The target was the exodeoxyribonuclease 7 small subunit from Chloroflexota.

Target sequence: MNDNSKMNLESLSFEQAMQELEQIVTQLENGEQTLQETLAYYQRGQTLVQYCLRLLEQAELTIRTVNDEKP

Starting nanobody, numbered sequentially rather than by an antibody scheme: QVQLVESGGGLVQAGGSLRLSCVVSGSISSELAMGWYRQAPGKQRELVAAIVLKKFIEYVDSVKGRFTISKDNAKKTVYLQMNSLKPEDTADYFCNLLYKKGGLKIVWGQGTQVTVSS

Computed backbone of the complex, before any changes:
């Protein structure tokens, strides 16, 4: 039985990671989780945040922006 | 068009403080992340601090306890309070915005220079 909670971080695109982050925030805002579930969502969210920010830092984004100019 | 305008950089002695500001102009549908990155001469751009989905705050280890990121939603402004500045903090500091408007959009500011003298 597939369990989406086991998705490997290294296989996620930037867009997929941001999409999962948005889903996590929605779950946290709905307030329907146990304490244990809330802590797990928050920890997963922090992991995804660090991953996404590292990609921005290294400019390894899959998003194509032709106007992304050097500062 | 969405633009980011940084301000607050300058020359400061080691141990001093600066506060950077980044104002968002234009209309956005959904803010996903805002943050500060920096790049020193000859180095790769690195994360300094970011607020993601208005819930997650991240700092690079070298600035923890010294820098504080904050946001004023009414003014559409993100701040970076930089205390106990060190010469190794010398860099161009860039504001970054990640938002949705139909699709995922990334915007960078033009940068503001911070120079910390010993």
């Amino acid at each position: 039985m597939n369990d989406n909670s086991k998705m490997n971080l290294e296989s996620l695109s930037f867009e997929q990671a941001m999409q999962e982050l948005e889903q996590i925030v929605t779950q946290l805002e709905n307030g329907e989780q146990t304490l244990q579930e809330t802590l797990a969502y928050y920890q997963r969210g922090q992991t995804l945040v660090q991953y996404c920010l590292r990609l921005l830092e290294q400019a390894e984004l899959t998003i194509r922006t032709v106007n992304d100019e050097k500062p | 068009q969405v633009q980011l305008v940084e301000s607050g950089g300058g020359l400061v002695q080691a141990g001093g403080s600066l506060r950077l500001s980044c104002v968002v102009s234009g209309s956005i549908s959904s803010e996903l992340a805002m943050g500060w990155y920096r790049q020193a001469p000859g180095k790769q751009r690195e994360l300094v601090a970011a607020i993601v989905l208005k819930k997650f705050i991240e700092y690079v280890d070298s600035v923890k306890g010294r820098f504080t990121i904050s946001k004023d939603n009414a003014k559409k402004t993100v701040y970076l309070q930089m205390n106990s500045l060190k010469p190794e903090d010398t860099a161009d500091y860039f504001c970054n915005l990640l938002y949705k408007k139909g699709g995922l959009k990334i915007v960078w500011g033009q940068g503001t220079q911070v120079t910390v003298s010993s």

Every structure and every effect on binding described here was computed, not measured.

The first trial made the change L104W in the binder's CDR3, and the modeled complex was about as stable as before. The leucine had rested against target F14 and E15, whereas the tryptophan touched only F14. The larger ring found no additional partner, and the starting design remained the baseline.

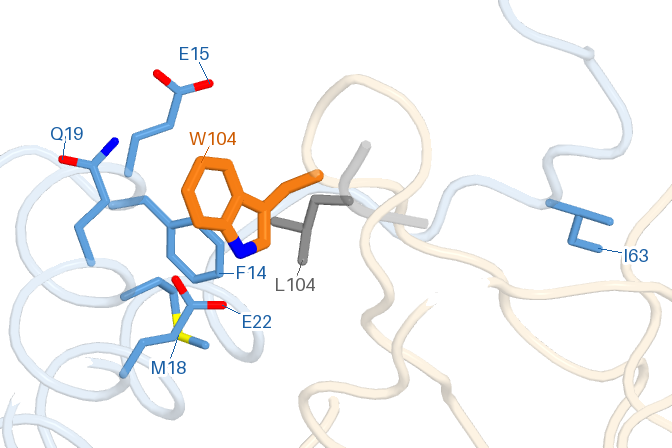
L104W near target F14 and E15, with the old side chain in gray, the new one in orange and target residues in blue. In every panel, a dashed line is a polar contact in that particular model; a bond that most other predictions lack is treated as absent in the text.

With K55F in CDR2, predicted binding appeared enhanced. The lysine had touched only target L28, but the phenylalanine lay against V25, L28 and Y42, a largely nonpolar patch that presumably suited a ring better than a charged side chain. Next door, binder F56 gained contacts with target L21 and V25, and farther away binder W108 met target R64. K55F was carried into the baseline.

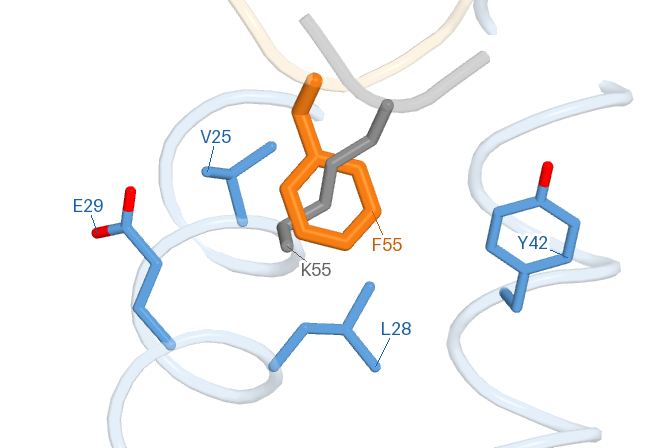
K55F with target V25, L28, E29 and Y42.

The third trial, F56L, underperformed that baseline in the prediction. Binder F56 had spanned two helical stretches of the target, touching L21 and V25 on one and Y42, G45, Q46 and V49 on the other. Leucine kept only Q46. The binder shifted, its F55 lost target L28 and its W108 lost target R64, suggesting that the ring had helped seat the whole nanobody. F56 was retained.

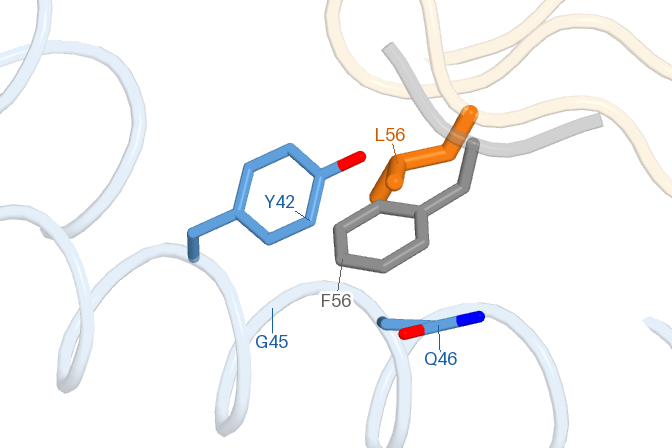
F56L near target Y42, G45 and Q46, with the old binder laid onto the new pose.

When V52F, also in CDR2, was modeled, the complex was stabilized. Valine had reached target V49 and L53; phenylalanine kept both and added M18, L21 and C52, probably filling hydrophobic space between the helices. Binder F56 also picked up target I24. In exchange, binder A50 left target L53, and target E57 lost both its contact with binder Y37 and its hydrogen bond to the backbone of binder L47. V52F joined the baseline.

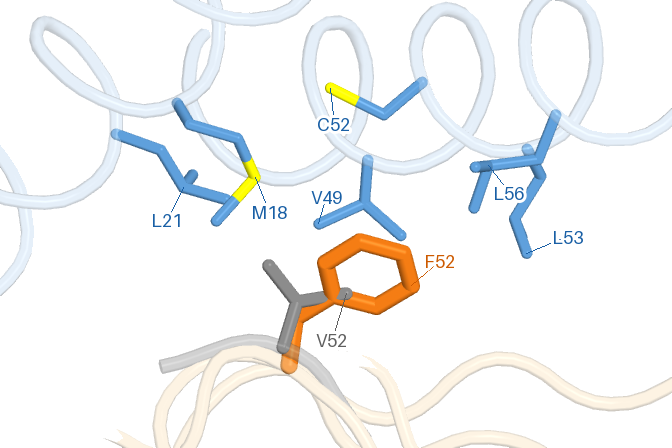
V52F among target M18, L21, V49, C52 and L53.

F56L was then tried again, now alongside F52, and predicted binding appeared greatly diminished. The F56 ring had been lying against target L21, I24, V25, Y42, G45, Q46 and V49, and with leucine there the binder could not be placed reliably. The added ring at binder position 52 evidently could not stand in for this one, and the change was dropped.

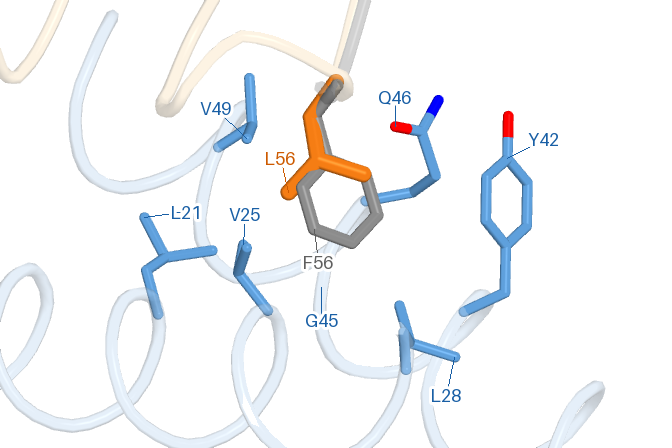
F56L with target L21, V25, Y42, G45, Q46 and V49.

The sixth trial paired F55D with K105R in CDR3, and was predicted to fall far below the baseline. Aspartate gave up the ring's contacts with target V25, L28 and Y42 and put a negative charge near target E29. Arginine lost the lysine's glancing contact with target D68, and binder I106 came away from target I63. Lost packing and charge repulsion at position 55 seemed the likelier cause, although this trial did not separate the changes. Neither was kept.

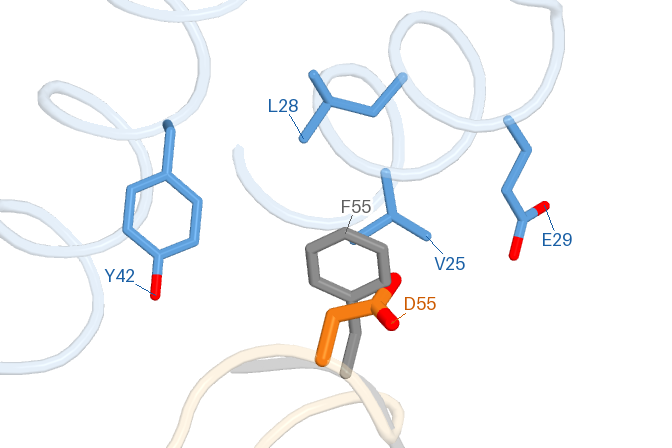
F55D beside target V25, L28, E29 and Y42.

Modeling F52V together with Y99W in CDR3 gave a less stable complex. Back as valine, position 52 held only target V49 and L53, while the tryptophan lost the tyrosine's faint touch on target E69. The binder shifted, regaining its framework contacts with target E57 and bringing its Y37 against target L56, but its F56 lost target I24. The result was consistent with undoing the earlier gain from V52F, though Y99W may have contributed. The baseline stood.

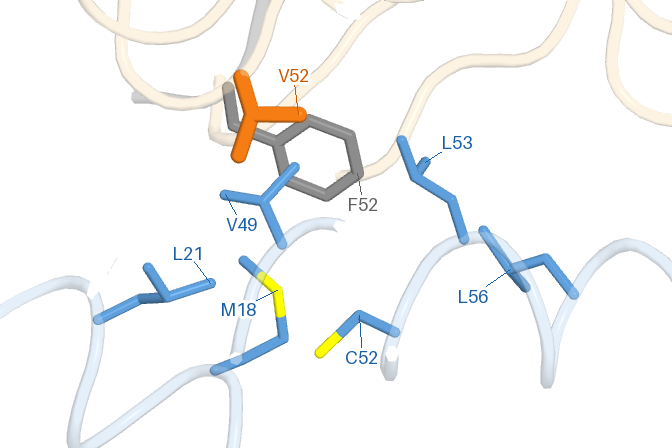
F52V with target M18, L21, V49, C52 and L53.

When L104W returned on the current baseline, predicted binding appeared essentially unaffected. Here the leucine touched only target F14, and the tryptophan spread over F14, E15 and M18. That wider footprint brought no clear benefit, for reasons the contacts did not reveal, so leucine stayed.

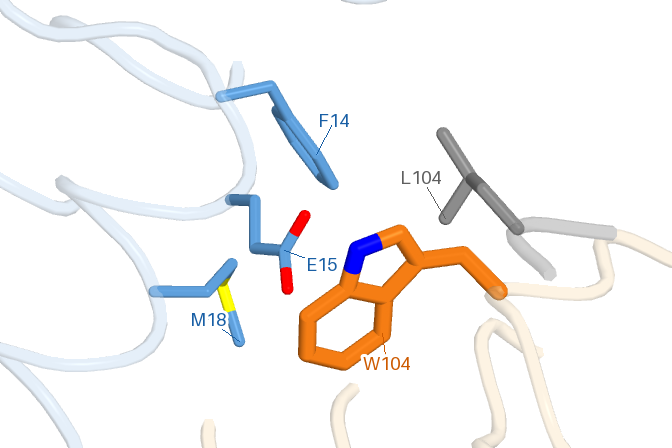
L104W beside target F14, E15 and M18.

The ninth trial, F52A, ranked below the baseline in the calculation. The methyl group reached only target V49, giving up M18, L21, C52 and L53. The binder shifted, with its Y37 now touching target L56 and E57 and hydrogen bonding to the backbone of target L53. Meanwhile binder L53 lost target E22, and binder F56 lost target I24 and V25. As with valine, extra framework contacts apparently could not repay the loss of the ring, and F52 was retained.

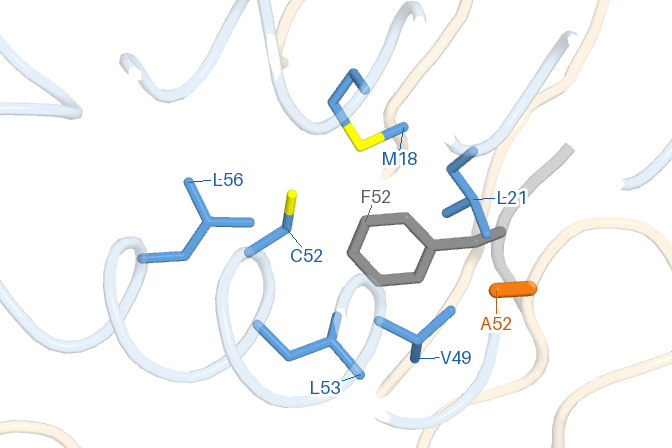
F52A among target M18, L21, V49, C52, L53 and L56.

When E58V in CDR2 was modeled with K105R, the stability of the complex hardly changed. Glutamate had hydrogen bonded to target Q50 and leaned on Q50 and L53; valine instead made nonpolar contacts with target V49 and L53, perhaps an even trade. Arginine grazed target D68 just as lysine had, and binder I106 lost target I63. Neither change was adopted, but the apparent tolerance of K105R here pointed further toward F55D as the trouble in the sixth trial.

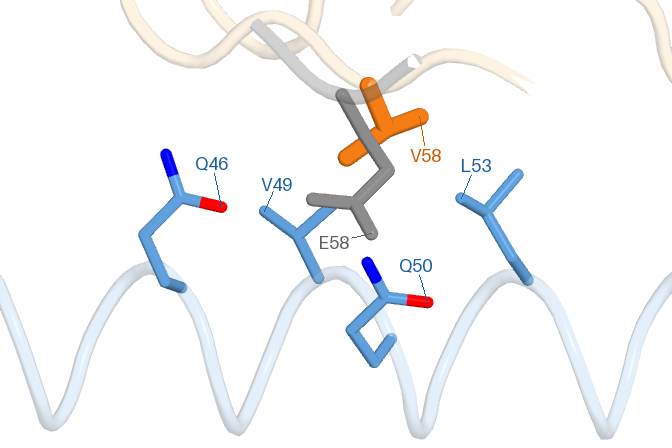
E58V near target Q46, V49, Q50 and L53.

In the presence of S30K in CDR1 and I106L in CDR3, predicted binding appeared stronger. Serine had made no consistent contact, whereas the longer, positively charged lysine formed a salt bridge with target E22. At position 106, the isoleucine's contact with target I63 disappeared, and leucine found no lasting replacement. The salt bridge was the more obvious explanation, but neither change was tested alone. Both entered the baseline.

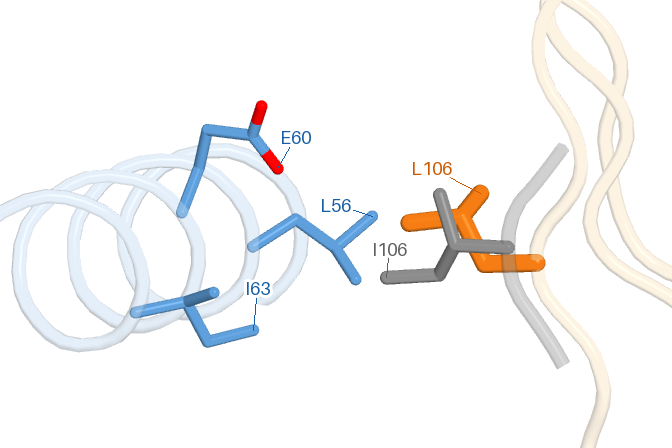
I106L with target L56, E60 and I63.

The twelfth trial combined F55Y and F56M, and its predicted standing was far below the new baseline. Tyrosine kept target L28 but lost V25 and Y42. Methionine held only target G45 and V49 out of the broad surface that F56 had covered, and binder L53 lost target M18. A flexible thioether probably replaced the flat ring poorly, although the new hydroxyl at position 55 could have shared the blame. Both phenylalanines stayed.

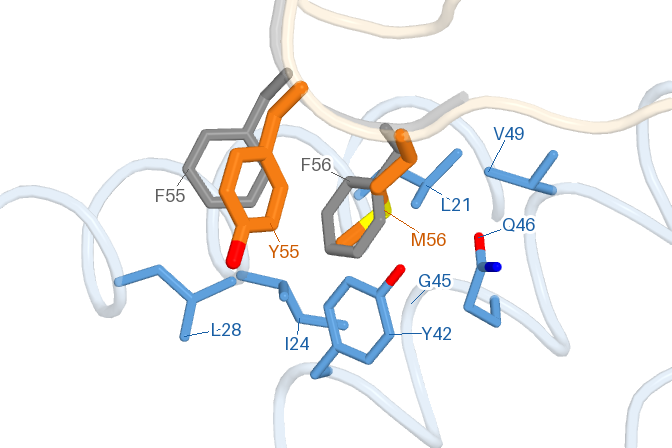
F55Y and F56M with target L21, I24, L28, Y42, G45 and V49.

With L53I and F56W modeled together in CDR2, the complex was strongly destabilized. Isoleucine kept the leucine's partners, target M18, L21, E22 and V25. Tryptophan stayed on target Y42, G45, Q46 and V49 but lost L21, I24, V25 and L28, as though it were too large to settle between the helices. Binder E58 also let go of target Q50. New contacts from binder L32 and K100 to target E22, and from binder L98 to target M18, did not compensate. The pattern implicated F56W without isolating it, and the pair was discarded.

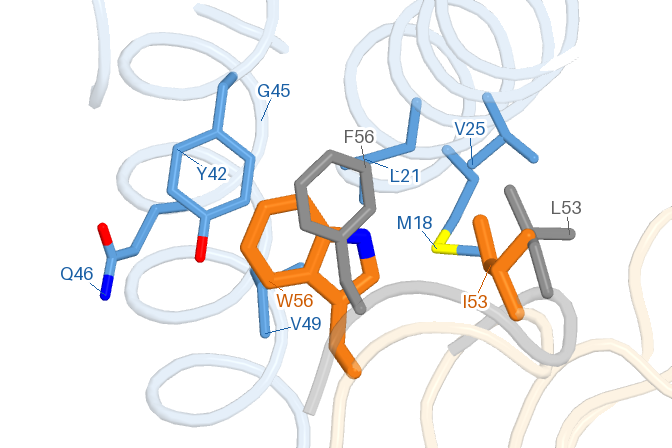
L53I and F56W with target M18, L21, V25, Y42, Q46 and V49.

With F56Q alone, predicted binding appeared sharply reduced. No dependable arrangement of the complex emerged, so there were no new contacts to interpret. The phenylalanine had covered a mostly hydrophobic surface that included target L21, I24, V25, L28 and V49, where a polar amide would be expected to shed water for little return. The baseline was unchanged.

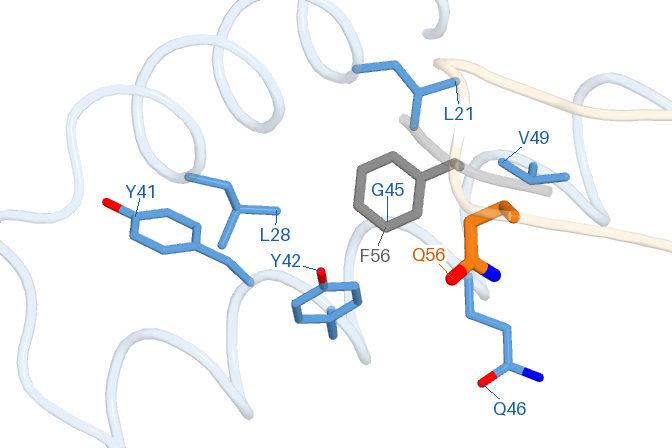
F56Q with target L21, L28, Y41, Y42, G45, Q46 and V49.

The fifteenth trial, L32I in CDR1 with F56L, underperformed the baseline by a wide predicted margin. Binder L32 had rested on target M18 and binder F56 had bridged the helices, but the variant had no well-defined position on the target. Since F56L had already done harm twice by itself, it was probably enough to explain the result, and little could be learned about L32I. Neither was carried forward.

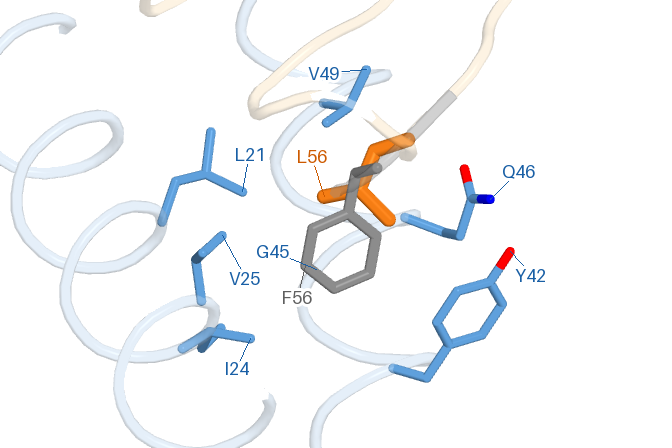
F56L among target L21, I24, V25, Y42, G45, Q46 and V49.

When K105Y was modeled, the complex was neither clearly stabilized nor destabilized. In this baseline the lysine had no persistent contact with the target, and the tyrosine made none either. An aromatic ring seemed to offer nothing without a surface to lie against, and lysine was kept.

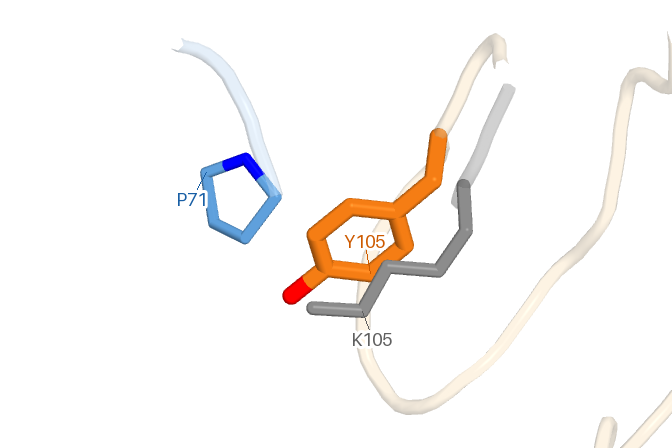
K105Y with target P71.

With A33I in CDR1 and E58S in CDR2, binding appeared enhanced in the prediction. Alanine had not engaged the target consistently, while isoleucine reached its hydrophobic F14 and M18. Serine preserved a hydrogen bond to target Q50, but gave up the glutamate's hydrogen bond to target Q46 and its packing against target Q50 and L53. The gain could have come from the new nonpolar contacts, from having a smaller, uncharged residue at position 58, or from both. The pair became part of the baseline.

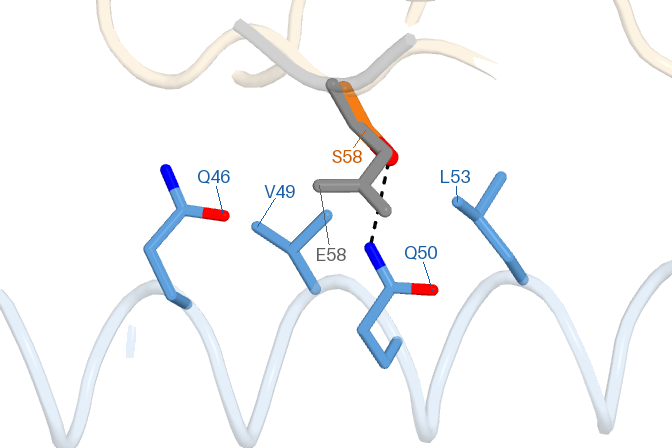
E58S beside target Q46, V49, Q50 and L53.

The eighteenth trial, L32Y, roughly matched the baseline in predicted binding. Tyrosine maintained the leucine's contact with target M18 and added a hydrogen bond to target E22, but the neighboring binder I33 lost its own contact with M18. Gain and loss may have canceled, and leucine remained.

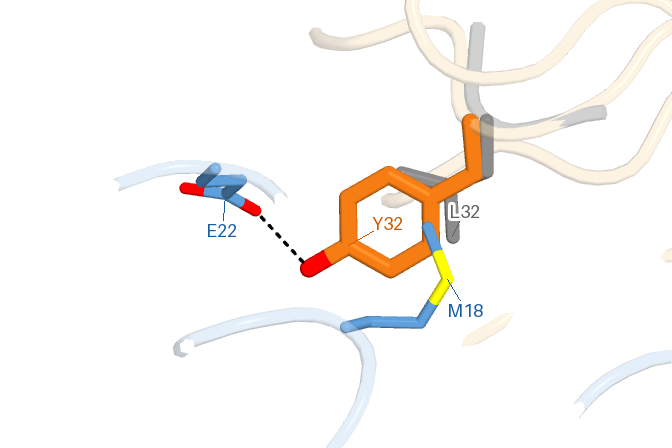
L32Y with target M18 and E22.

When F52R was modeled, the complex was severely destabilized. The phenylalanine had sat among target M18, L21, V49, C52 and L53, none of which could balance a positive charge. With arginine the binder could not be positioned with any certainty, plausibly because burying a guanidinium group there cost too much. The change was rejected.

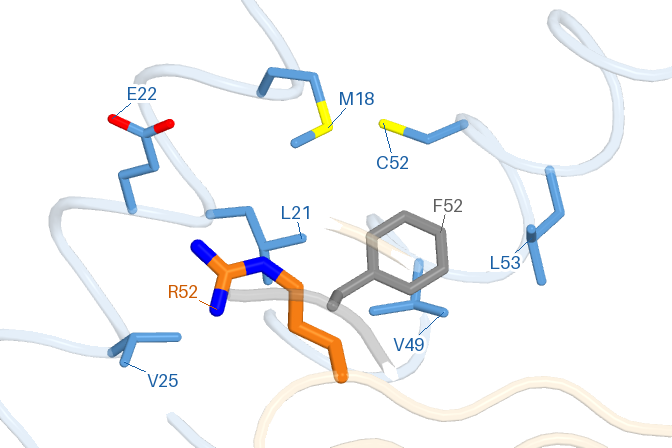
F52R with target M18, L21, E22, V25, V49, C52 and L53.

The best design was therefore the one from the seventeenth trial, carrying S30K, A33I, V52F, K55F, E58S and I106L. It was predicted to bind far better than the starting nanobody, and its interface was modeled with confidence.

Final sequence: QVQLVESGGGLVQAGGSLRLSCVVSGSISKELIMGWYRQAPGKQRELVAAIFLKFFISYVDSVKGRFTISKDNAKKTVYLQMNSLKPEDTADYFCNLLYKKGGLKLVWGQGTQVTVSS

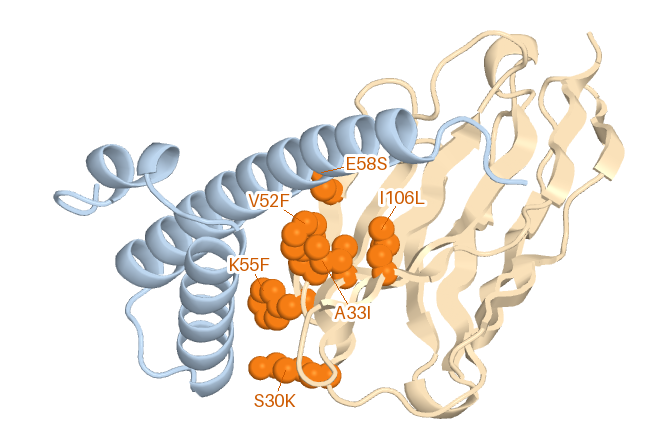
The whole final complex, with the target in pale blue, the binder in pale orange and the side chains that differ from the start as orange spheres.

Above all, the predictions favored an aromatic CDR2 laid across the target's hydrophobic helical face. Binder position 52 did best as phenylalanine, reaching from target M18 and L21 to V49, C52 and L53. Position 56 also favored phenylalanine, spanning from target L21, I24 and V25 to Y42, G45, Q46 and V49, and every variant that replaced it fared worse. A third phenylalanine at position 55 covered target V25 and L28, while binder L53 added aliphatic packing along target M18 to V25.

Around that core, the favored design had a lysine at position 30 facing target E22, an isoleucine at 33 on target F14 and M18, and a small hydrogen-bonding residue at 58 beside target Q50, though each arrived as one of a pair of changes. Larger rings at binder positions 32, 104 and 105 made little difference, and the framework contacts with target E57 seemed expendable. The predictions argued against a small or positively charged residue at 52, against a smaller or polar one at 56, and, less directly, against tryptophan at 56 or a negative charge at 55 next to target E29.